# Mutations in a minibinder against RimM

The target was ribosome maturation factor RimM from a Bacteroidales bacterium.

Target sequence: MRILKSYGTQGGVIVSTAYAPEDIKTSEPVFIYFDELPVPFFIEEFKPKGTSKAFLKLEDIDSLEAADEIVGKDLFFGNENSDDDEKLSGLEIYDYATKKLVGTVIDYVDIPSNPCLDVLLPNNETILIPCHEDLIKKIDNKKGSIYIDIPKGLV

Starting binder sequence: SPNLLEYIRYLERKYASYSELRNFARREAYIIERRGMSNEEIIEYLRYLKETGKSERRRGFAVFALMKLRRFLEEERRRQQ

Predicted complex (target, then binder):
């Protein structure tokens, strides 16, 4: 899809598209490149205008000025496949032995034969915690938690 | 900070049904708090992500979290007026 022009004063735009409304997944973001970064936006409203155009309202694009900044840009649907960095980053780590919260995963470090999580501690320091499959005891994506059998003395 | 904790709670509520996105947003909030939120600090963070080979998607979600944080803080400021 391509953004053709602003529409109204509340951040709406007109896009060129062949998508029908049933082909649009409002539960997933679309992406716009700003320079070289694909920034996600959620669709708030999509209304066809004939066969080749539609009205589109994006979350966070709420003014004429913001809409004008995206005119001429393309919209991309995101990739649904995620890597280990995307799956594990942001989880809160608990020590499996003590059940105590250790910190937050801020990075995944794919060291050959020794994958690690970079973990932000409450004292604002970071440590690397090994995360081989054998060490991961439980992942609760709904709570955003991961339980790891952490080497003794590491934390 | 108290404002960042409220922002994290806001993200967790808003994106509760998209656990991966919520986890991304939580990560970025903690990182931004640690690194700082000035334009210069954010540019350095995005450069760090690129130089360490992070995906375009992770880098884009960092921008997303920043946009949400700025809007959240602006809304909180208006409520206090």
């Amino acid at each position: 899809m391509r953004i053709l022009k602003s529409y109204g004063t509340q951040g709406g735009v007109i896009v060129s598209t062949a998508y029908a409304p049933e082909d649009i997944k409002t539960s997933e973001p679309v992406f716009i490149y700003f320079d070289e970064l694909p920034v996600p936006f959620f669709i708030e409203e999509f209304k066809p205008k004939g066969t080749s155009k539609a009205f589109l309202k994006l979350e966070d694009i709420d003014s004429l000025e913001a809409a004008d900044e995206i005119v001429g840009k393309d919209l991309f649907f995101g990739n649904e496949n995620s890597d280990d960095d995307e799956k594990l980053s942001g989880l809160e780590i608990y020590d499996y032995a003590t059940k105590k919260l250790v910190g937050t995963v801020i990075d995944y470090v794919d060291i050959p034969s020794n994958p690690c999580l970079d973990v932000l501690l409450p004292n604002n320091e970071t440590i690397l915690i090994p995360c081989h499959e054998d060490l991961i005891k439980k992942i609760d994506n709904k709570k955003g938690s991961i339980y790891i059998d952490i080497p003794k003395g590491l934390v | 900070s108290p404002n960042l904790l409220e922002y994290i709670r806001y993200l967790e509520r808003k994106y509760a049904s998209y656990s991966e996105l919520r986890n991304f947003a939580r990560r970025e909030a903690y990182i931004i708090e640690r690194r700082g939120m000035s334009n210069e600090e954010i540019i350095e963070y995005l450069r760090y992500l690129k130089e360490t080979g992070k995906s375009e998607r992770r880098r884009g979600f960092a921008v997303f979290a920043l946009m949400k944080l700025r809007r959240f803080l602006e809304e909180e400021r208006r409520r206090q007026q």

All structures and binding outcomes here were computed, and experiments might show otherwise.

## Round 1: R57E

The R57E variant was predicted to bind less tightly than the starting design, which remained the baseline. In binder helix 4, Arg57 had formed a salt bridge with target Glu86 and a hydrogen bond to the Asn79 backbone. The variant could not be placed reliably, plausibly because glutamate turned attraction to Glu86 into repulsion.

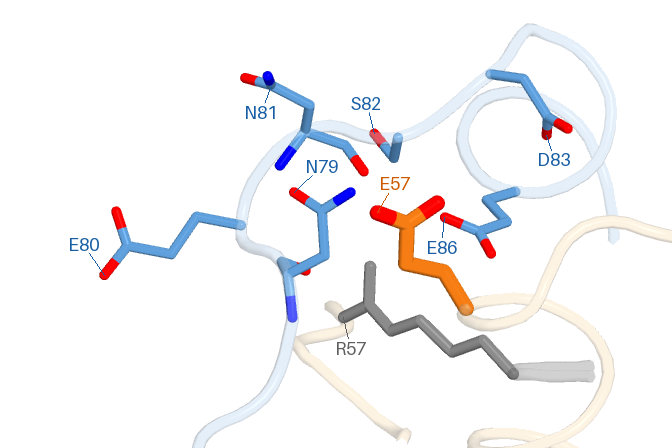
R57E overlaid on the baseline pose, with the old side chain gray, the new one orange and target residues, including Asn79 and Glu86, blue. Here and below, any dashes link polar atoms that lie close in one sampled model; some don't hold up in repeat predictions, and the text doesn't count them.

## Round 2: A25F

Introducing A25F greatly raised predicted affinity, and the variant became the baseline. Neither residue at this helix 2 position touched the target consistently. Elsewhere, binder Arg57 gained packing against target Glu80, while contacts with target Ser27, Glu86 and Thr104 lapsed. These shifts did not explain the improvement; phenylalanine may have supported the binder's own fold.

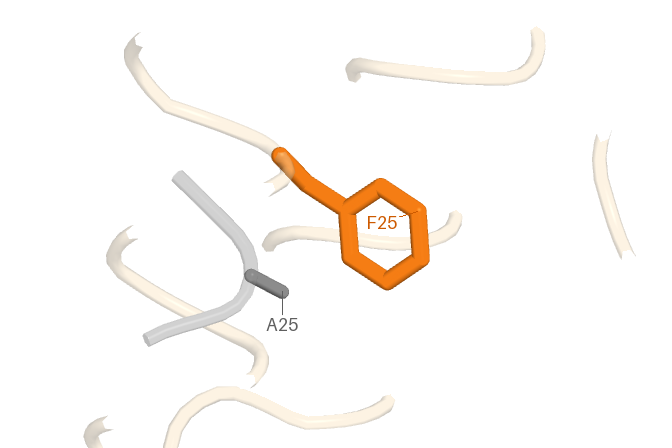
A25F, with no target residue near enough to be drawn.

## Round 3: G60W

The G60W variant engaged the target far less strongly than the baseline in the prediction and was discarded. Gly60, in helix 4, had only grazed target Pro38, Val39 and Pro40. No dependable binding arrangement emerged with tryptophan, suggesting that the helix lay too close to this strand to admit a bulky ring.

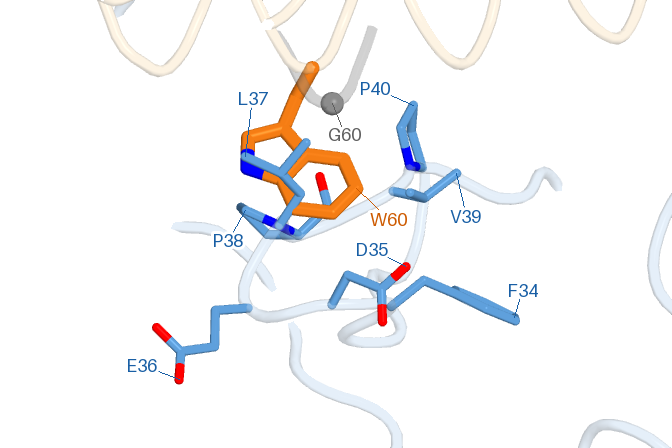
G60W overlaid on the baseline pose, beside target Pro38, Val39 and Pro40.

## Round 4: N23R

The N23R variant was expected to bind less tightly than the baseline and was dropped. Asn23, in helix 2, had hydrogen-bonded to the backbone of target Glu86 and Ser89 and rested against Ser89 and Gly90. Arginine extended that packing to Leu91 but bonded instead to Asn141 and the Lys87 backbone. Its longer reach apparently did not repay the cost of ordering a flexible side chain.

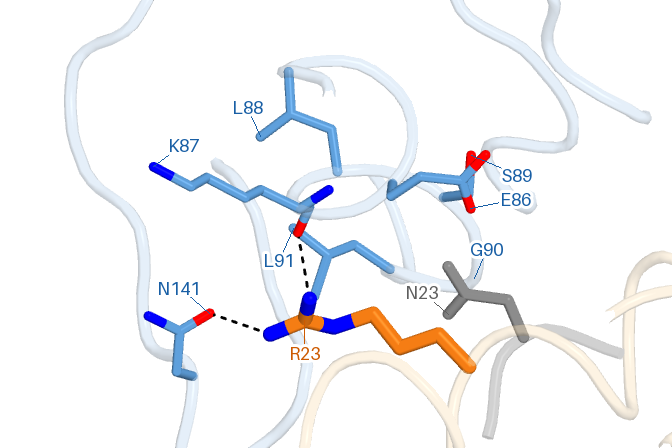
N23R beside target Glu86 through Leu91 and Asn141.

## Round 5: F64V

Introducing F64V sharply lowered computed affinity, so the baseline stood. From helix 4, Phe64 had covered target Pro40 and Phe42. The valine variant had no convincing placement, probably because a short, branched side chain could not span this hydrophobic patch as the aromatic ring had.

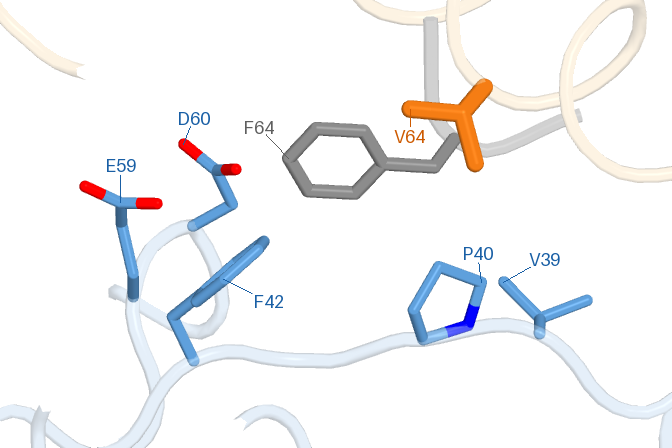
F64V overlaid on the baseline pose, near target Pro40 and Phe42.

## Round 6: K68I

As modelled, the K68I variant engaged the target much less strongly than the baseline and was rejected. Lys68, in helix 4, had formed salt bridges with target Glu59 and Asp60. The variant's position was uncertain, but isoleucine would leave both carboxylates facing a nonpolar group unable to balance their charge.

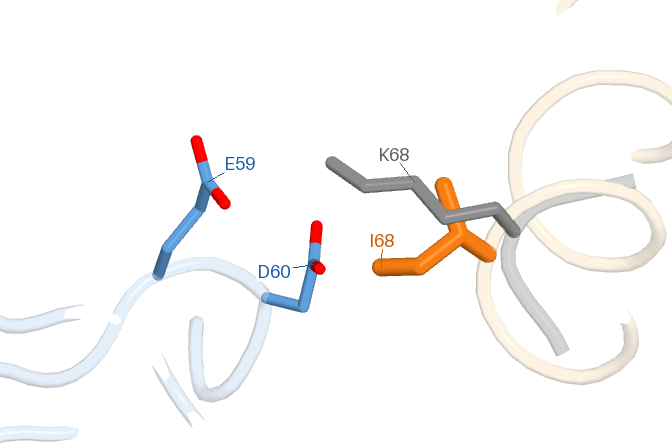
K68I overlaid on the baseline pose, near target Glu59 and Asp60.

## Round 7: E20P

The E20P variant was predicted to bind far less tightly than the baseline and was set aside. Glu20, early in helix 2, had hydrogen-bonded to target Ser82 and lain against Glu86. No reliable complex emerged with proline, which lacks that polar side chain and may also have distorted the local backbone.

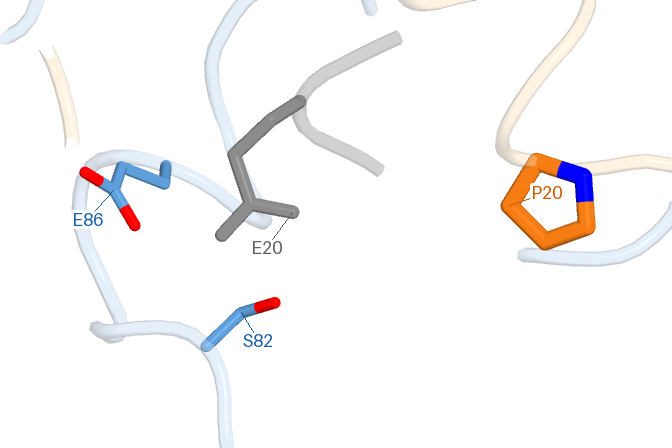
E20P overlaid on the baseline pose, near target Ser82 and Glu86.

## Round 8: R59G

Introducing R59G raised predicted affinity, and the mutation joined A25F in the baseline. Arg59, in helix 4, had leaned on target Leu37, which glycine scarcely reached. Binder Tyr15, Tyr30 and Ile31 gained packing against target Glu59, Thr104 and Ile106, respectively, while binder Arg57 lost target Glu80 and binder Phe64 lost target Phe42. Removing a long, charged side chain may have let the binder settle more favorably.

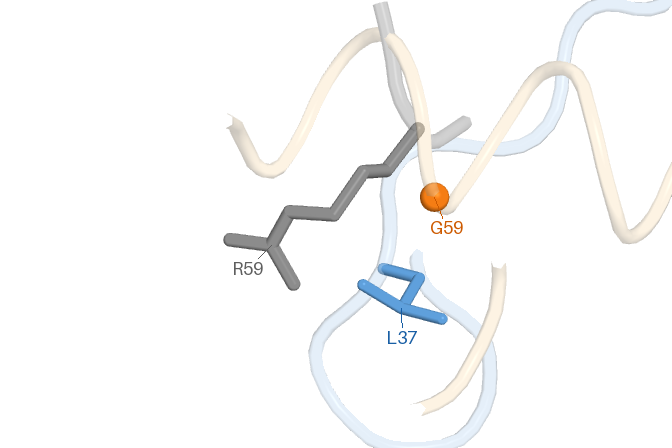
R59G beside target Leu37.

## Round 9: Y15D

The Y15D variant was computed to engage the target far less strongly than the baseline and was not kept. Tyr15, in helix 1, had packed against target Phe42 and Glu59 and hydrogen-bonded to the latter. Aspartate yielded no trustworthy placement, probably because it both removed the ring and brought negative charge toward Glu59.

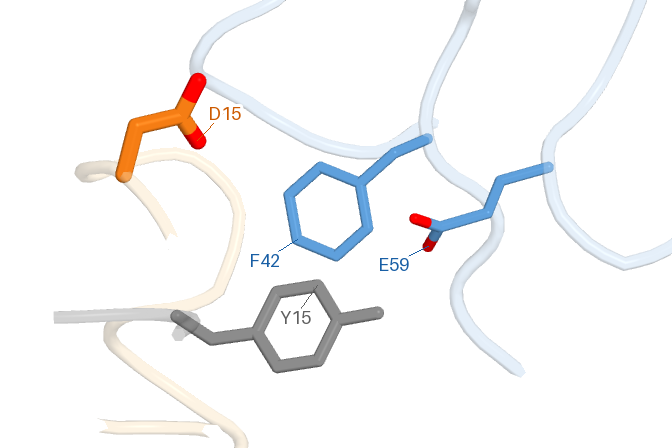
Y15D overlaid on the baseline pose, near target Phe42 and Glu59.

## Round 10: S55D

The S55D variant was expected to bind about as well as the baseline, which was retained. Ser55, in the loop before helix 4, had lightly brushed target Asp83 and Glu86. Aspartate sat near the like charge of Glu86, and binder Lys54 lost its bonds to target Asp107 and Tyr108. New contacts from binder Glu56 to target Tyr33 and binder Phe64 to target Phe42 may have compensated.

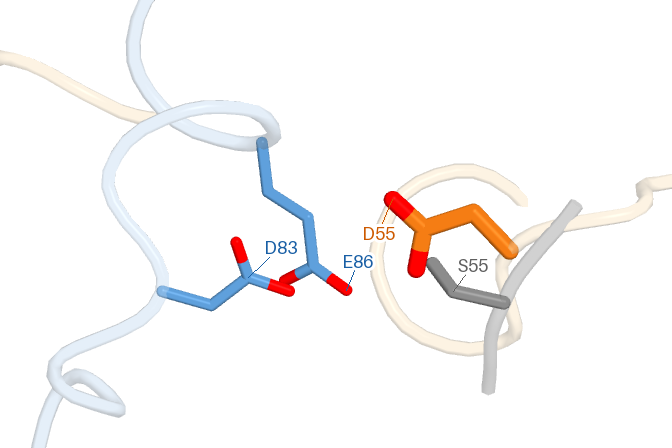
S55D beside target Asp83 and Glu86.

## Round 11: Y30R

Introducing Y30R raised modelled affinity, and it was carried forward with A25F and R59G. Tyr30, in helix 2, had rested on target Thr104 and Leu120. Arginine gave up Leu120 but kept the Thr104 packing and added a hydrogen bond to that residue, the likeliest source of the gain.

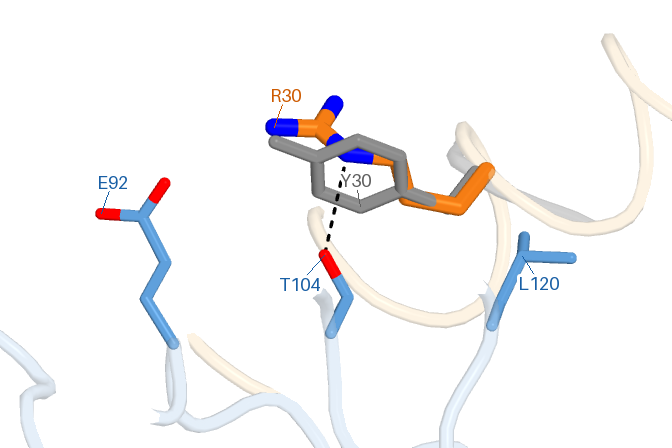
Y30R beside target Glu92, Thr104 and Leu120.

## Round 12: V63W

In the prediction, the V63W variant engaged the target much less strongly than the baseline and was discarded. Both side chains packed against target Val39 from helix 4, but binder Met67, one turn along, moved from target Phe41 to Asp60. The large ring may thus have displaced a useful hydrophobic contact.

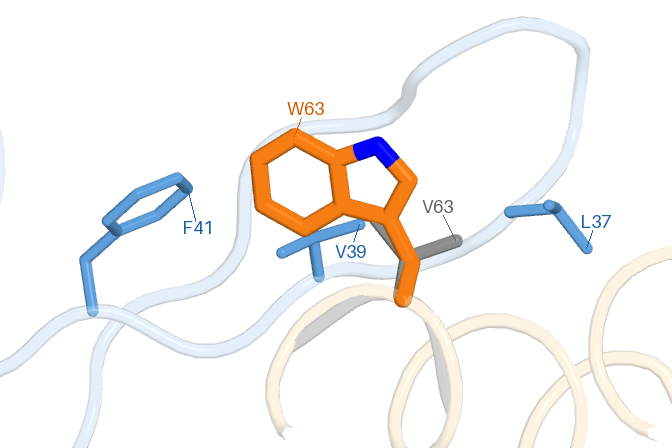
V63W beside target Leu37, Val39 and Phe41.

## Round 13: R34Y

The R34Y variant was predicted to bind about as tightly as the baseline and was not adopted. Arg34, in helix 2, had touched target Leu120 and Asn124 and hydrogen-bonded to the Asn124 backbone. Tyrosine lay along Leu120, Leu121 and Pro122, apparently trading a polar bond for nonpolar packing of similar value.

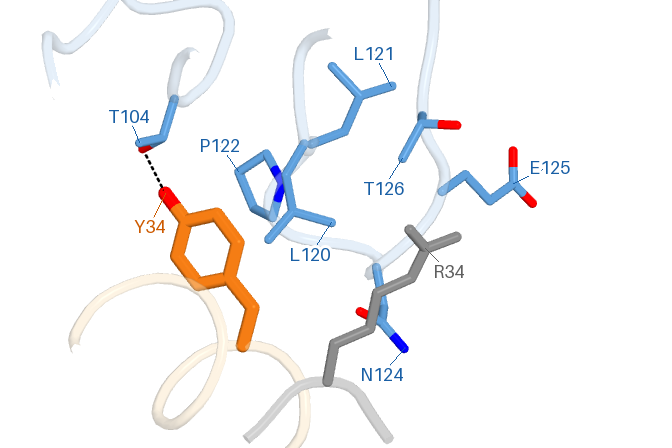
R34Y beside target Leu120, Leu121, Pro122 and Asn124.

## Round 14: N23R

Introducing N23R into the updated baseline lowered predicted affinity, and it was again dropped. Binder Asn23 now touched only target Gly90. Arginine bonded to the backbone of target Glu86, Lys87 and Ser89 and packed more widely, while binder Phe64 regained target Phe42. These richer contacts did not account for the decline.

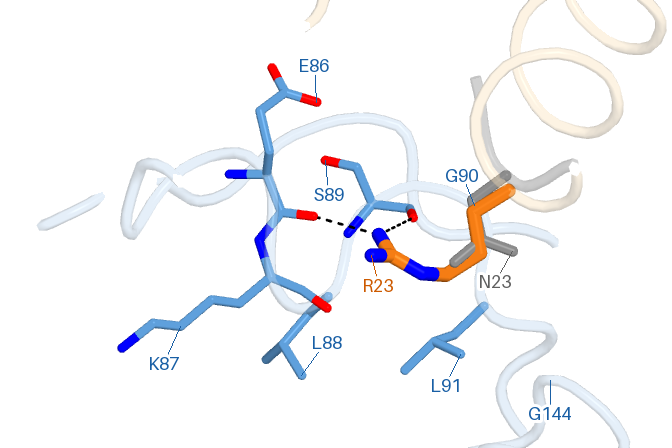
N23R beside target Glu86 through Leu91 and Gly144.

## Round 15: E56K

The E56K variant was modelled to engage the target about as strongly as the baseline, which stayed in place. Glu56, at the start of helix 4, had rested on target Pro38. Lysine instead met Leu37 and formed a salt bridge with Glu36, while binder Arg26 and Phe64 gained packing. The bridge may have added little because water competes for surface charges.

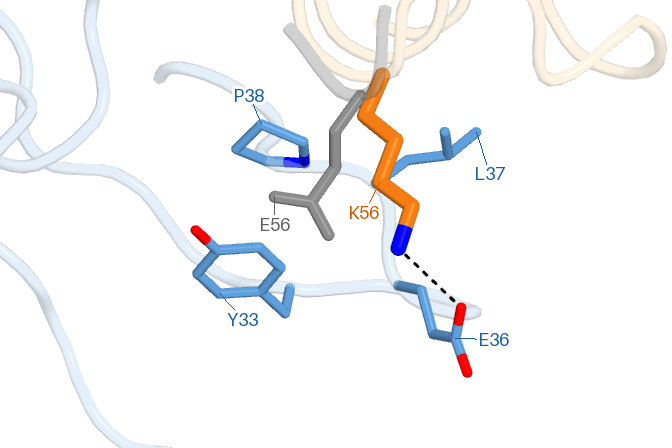
E56K beside target Tyr33, Glu36, Leu37 and Pro38.

## Round 16: K14L

The K14L variant was expected to bind less tightly than the baseline and was rejected. Lys14, in helix 1, had formed a salt bridge with target Glu59, whereas leucine found no lasting partner. As with binder Lys68, this suggested that the acidic loop favored a positive neighbor.

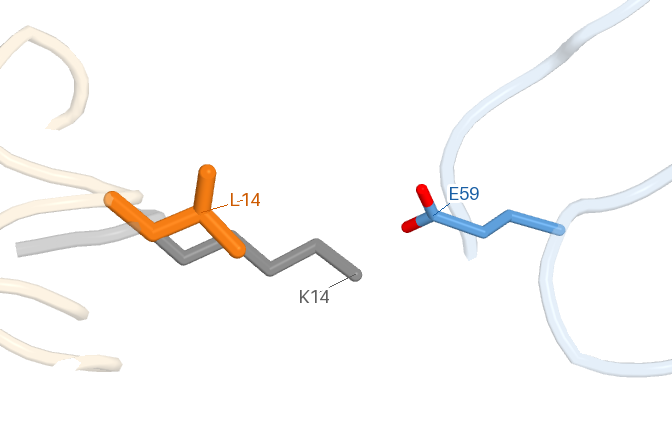
K14L beside target Glu59.

## Round 17: N23H

Introducing N23H lowered computed affinity, leaving the baseline unchanged. Histidine exchanged asparagine's contact with target Gly90 for packing against Glu86 and Lys87 and a bond to the Glu86 backbone. Binder Arg27 and Arg30 gained contacts, but Lys14 lost its bridge to target Glu59, and binder Arg22 its bonds to the backbone of target Asn141 and Lys142. Those losses may have outweighed the gains.

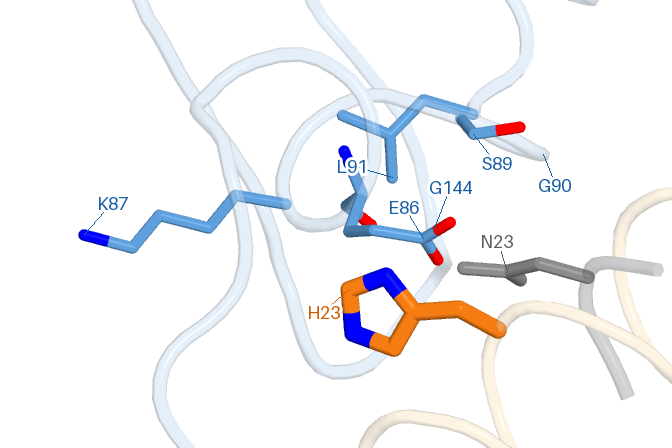
N23H beside target Glu86, Lys87 and Gly90.

## Round 18: E56V

The E56V variant was predicted to engage the target about as strongly as the baseline and was not retained. Valine kept glutamate's contact with target Pro38 and added Leu37, while binder Arg26, Arg30 and Phe64 gained packing. With acidic, basic and nonpolar residues faring alike, position 56 appeared permissive.

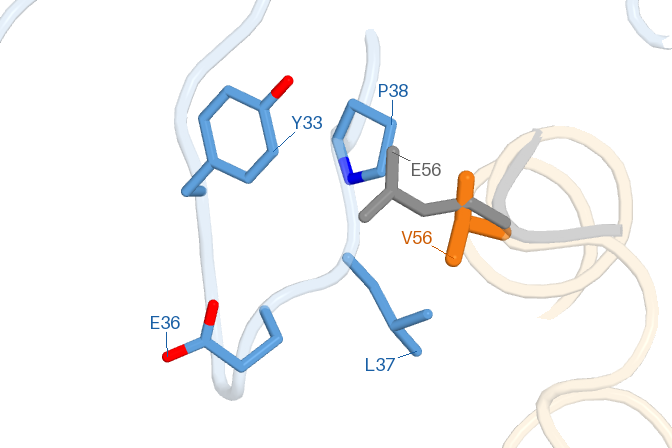
E56V beside target Tyr33, Glu36, Leu37 and Pro38.

## The design combining A25F, Y30R and R59G

The best design carried these three mutations. It was predicted to bind far more tightly than the starting design, with a confidently modelled interface.

Final binder sequence: SPNLLEYIRYLERKYASYSELRNFFRREARIIERRGMSNEEIIEYLRYLKETGKSERRGGFAVFALMKLRRFLEEERRRQQ

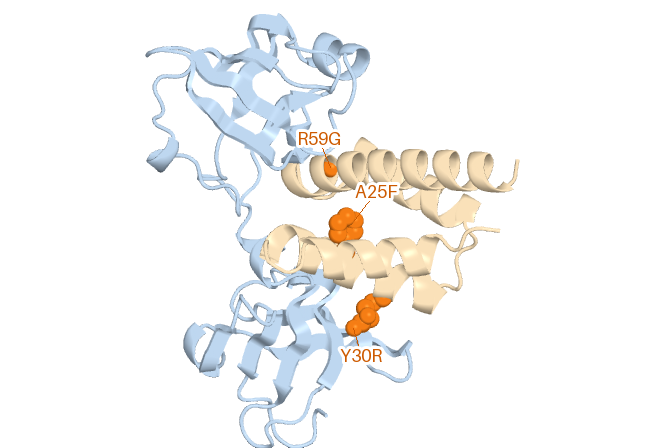
The final complex, with the target pale blue, the binder pale orange and the mutated side chains as orange spheres.

The predictions favored a nonpolar surface against target residues 39 to 42, supplied by binder Tyr15, Tyr18, Leu21, Phe61, Val63, Phe64 and Met67. Beside it, binder Lys14, Lys68 and Arg71 paired with the target's acidic Glu59, Asp60 and Asp62. Mutations supported aromatic rings at binder positions 15 and 64, a compact residue at 63 and positive charge at 14 and 68; the other roles rested on modelled contacts alone.

Along binder helix 2, arginines at 22, 26, 27 and 30 supplied hydrogen bonds, and the predictions preferred phenylalanine to alanine at 25 and asparagine to larger residues at 23. Glycine was favored at 59 and 60, while 34, 55 and 56 tolerated the substitutions tried. The predictions argued against tryptophan at 60 or 63, proline at 20, nonpolar replacements for the lysines at 14 and 68, and acidic residues at 15 or 57, where the binder faced target carboxylates.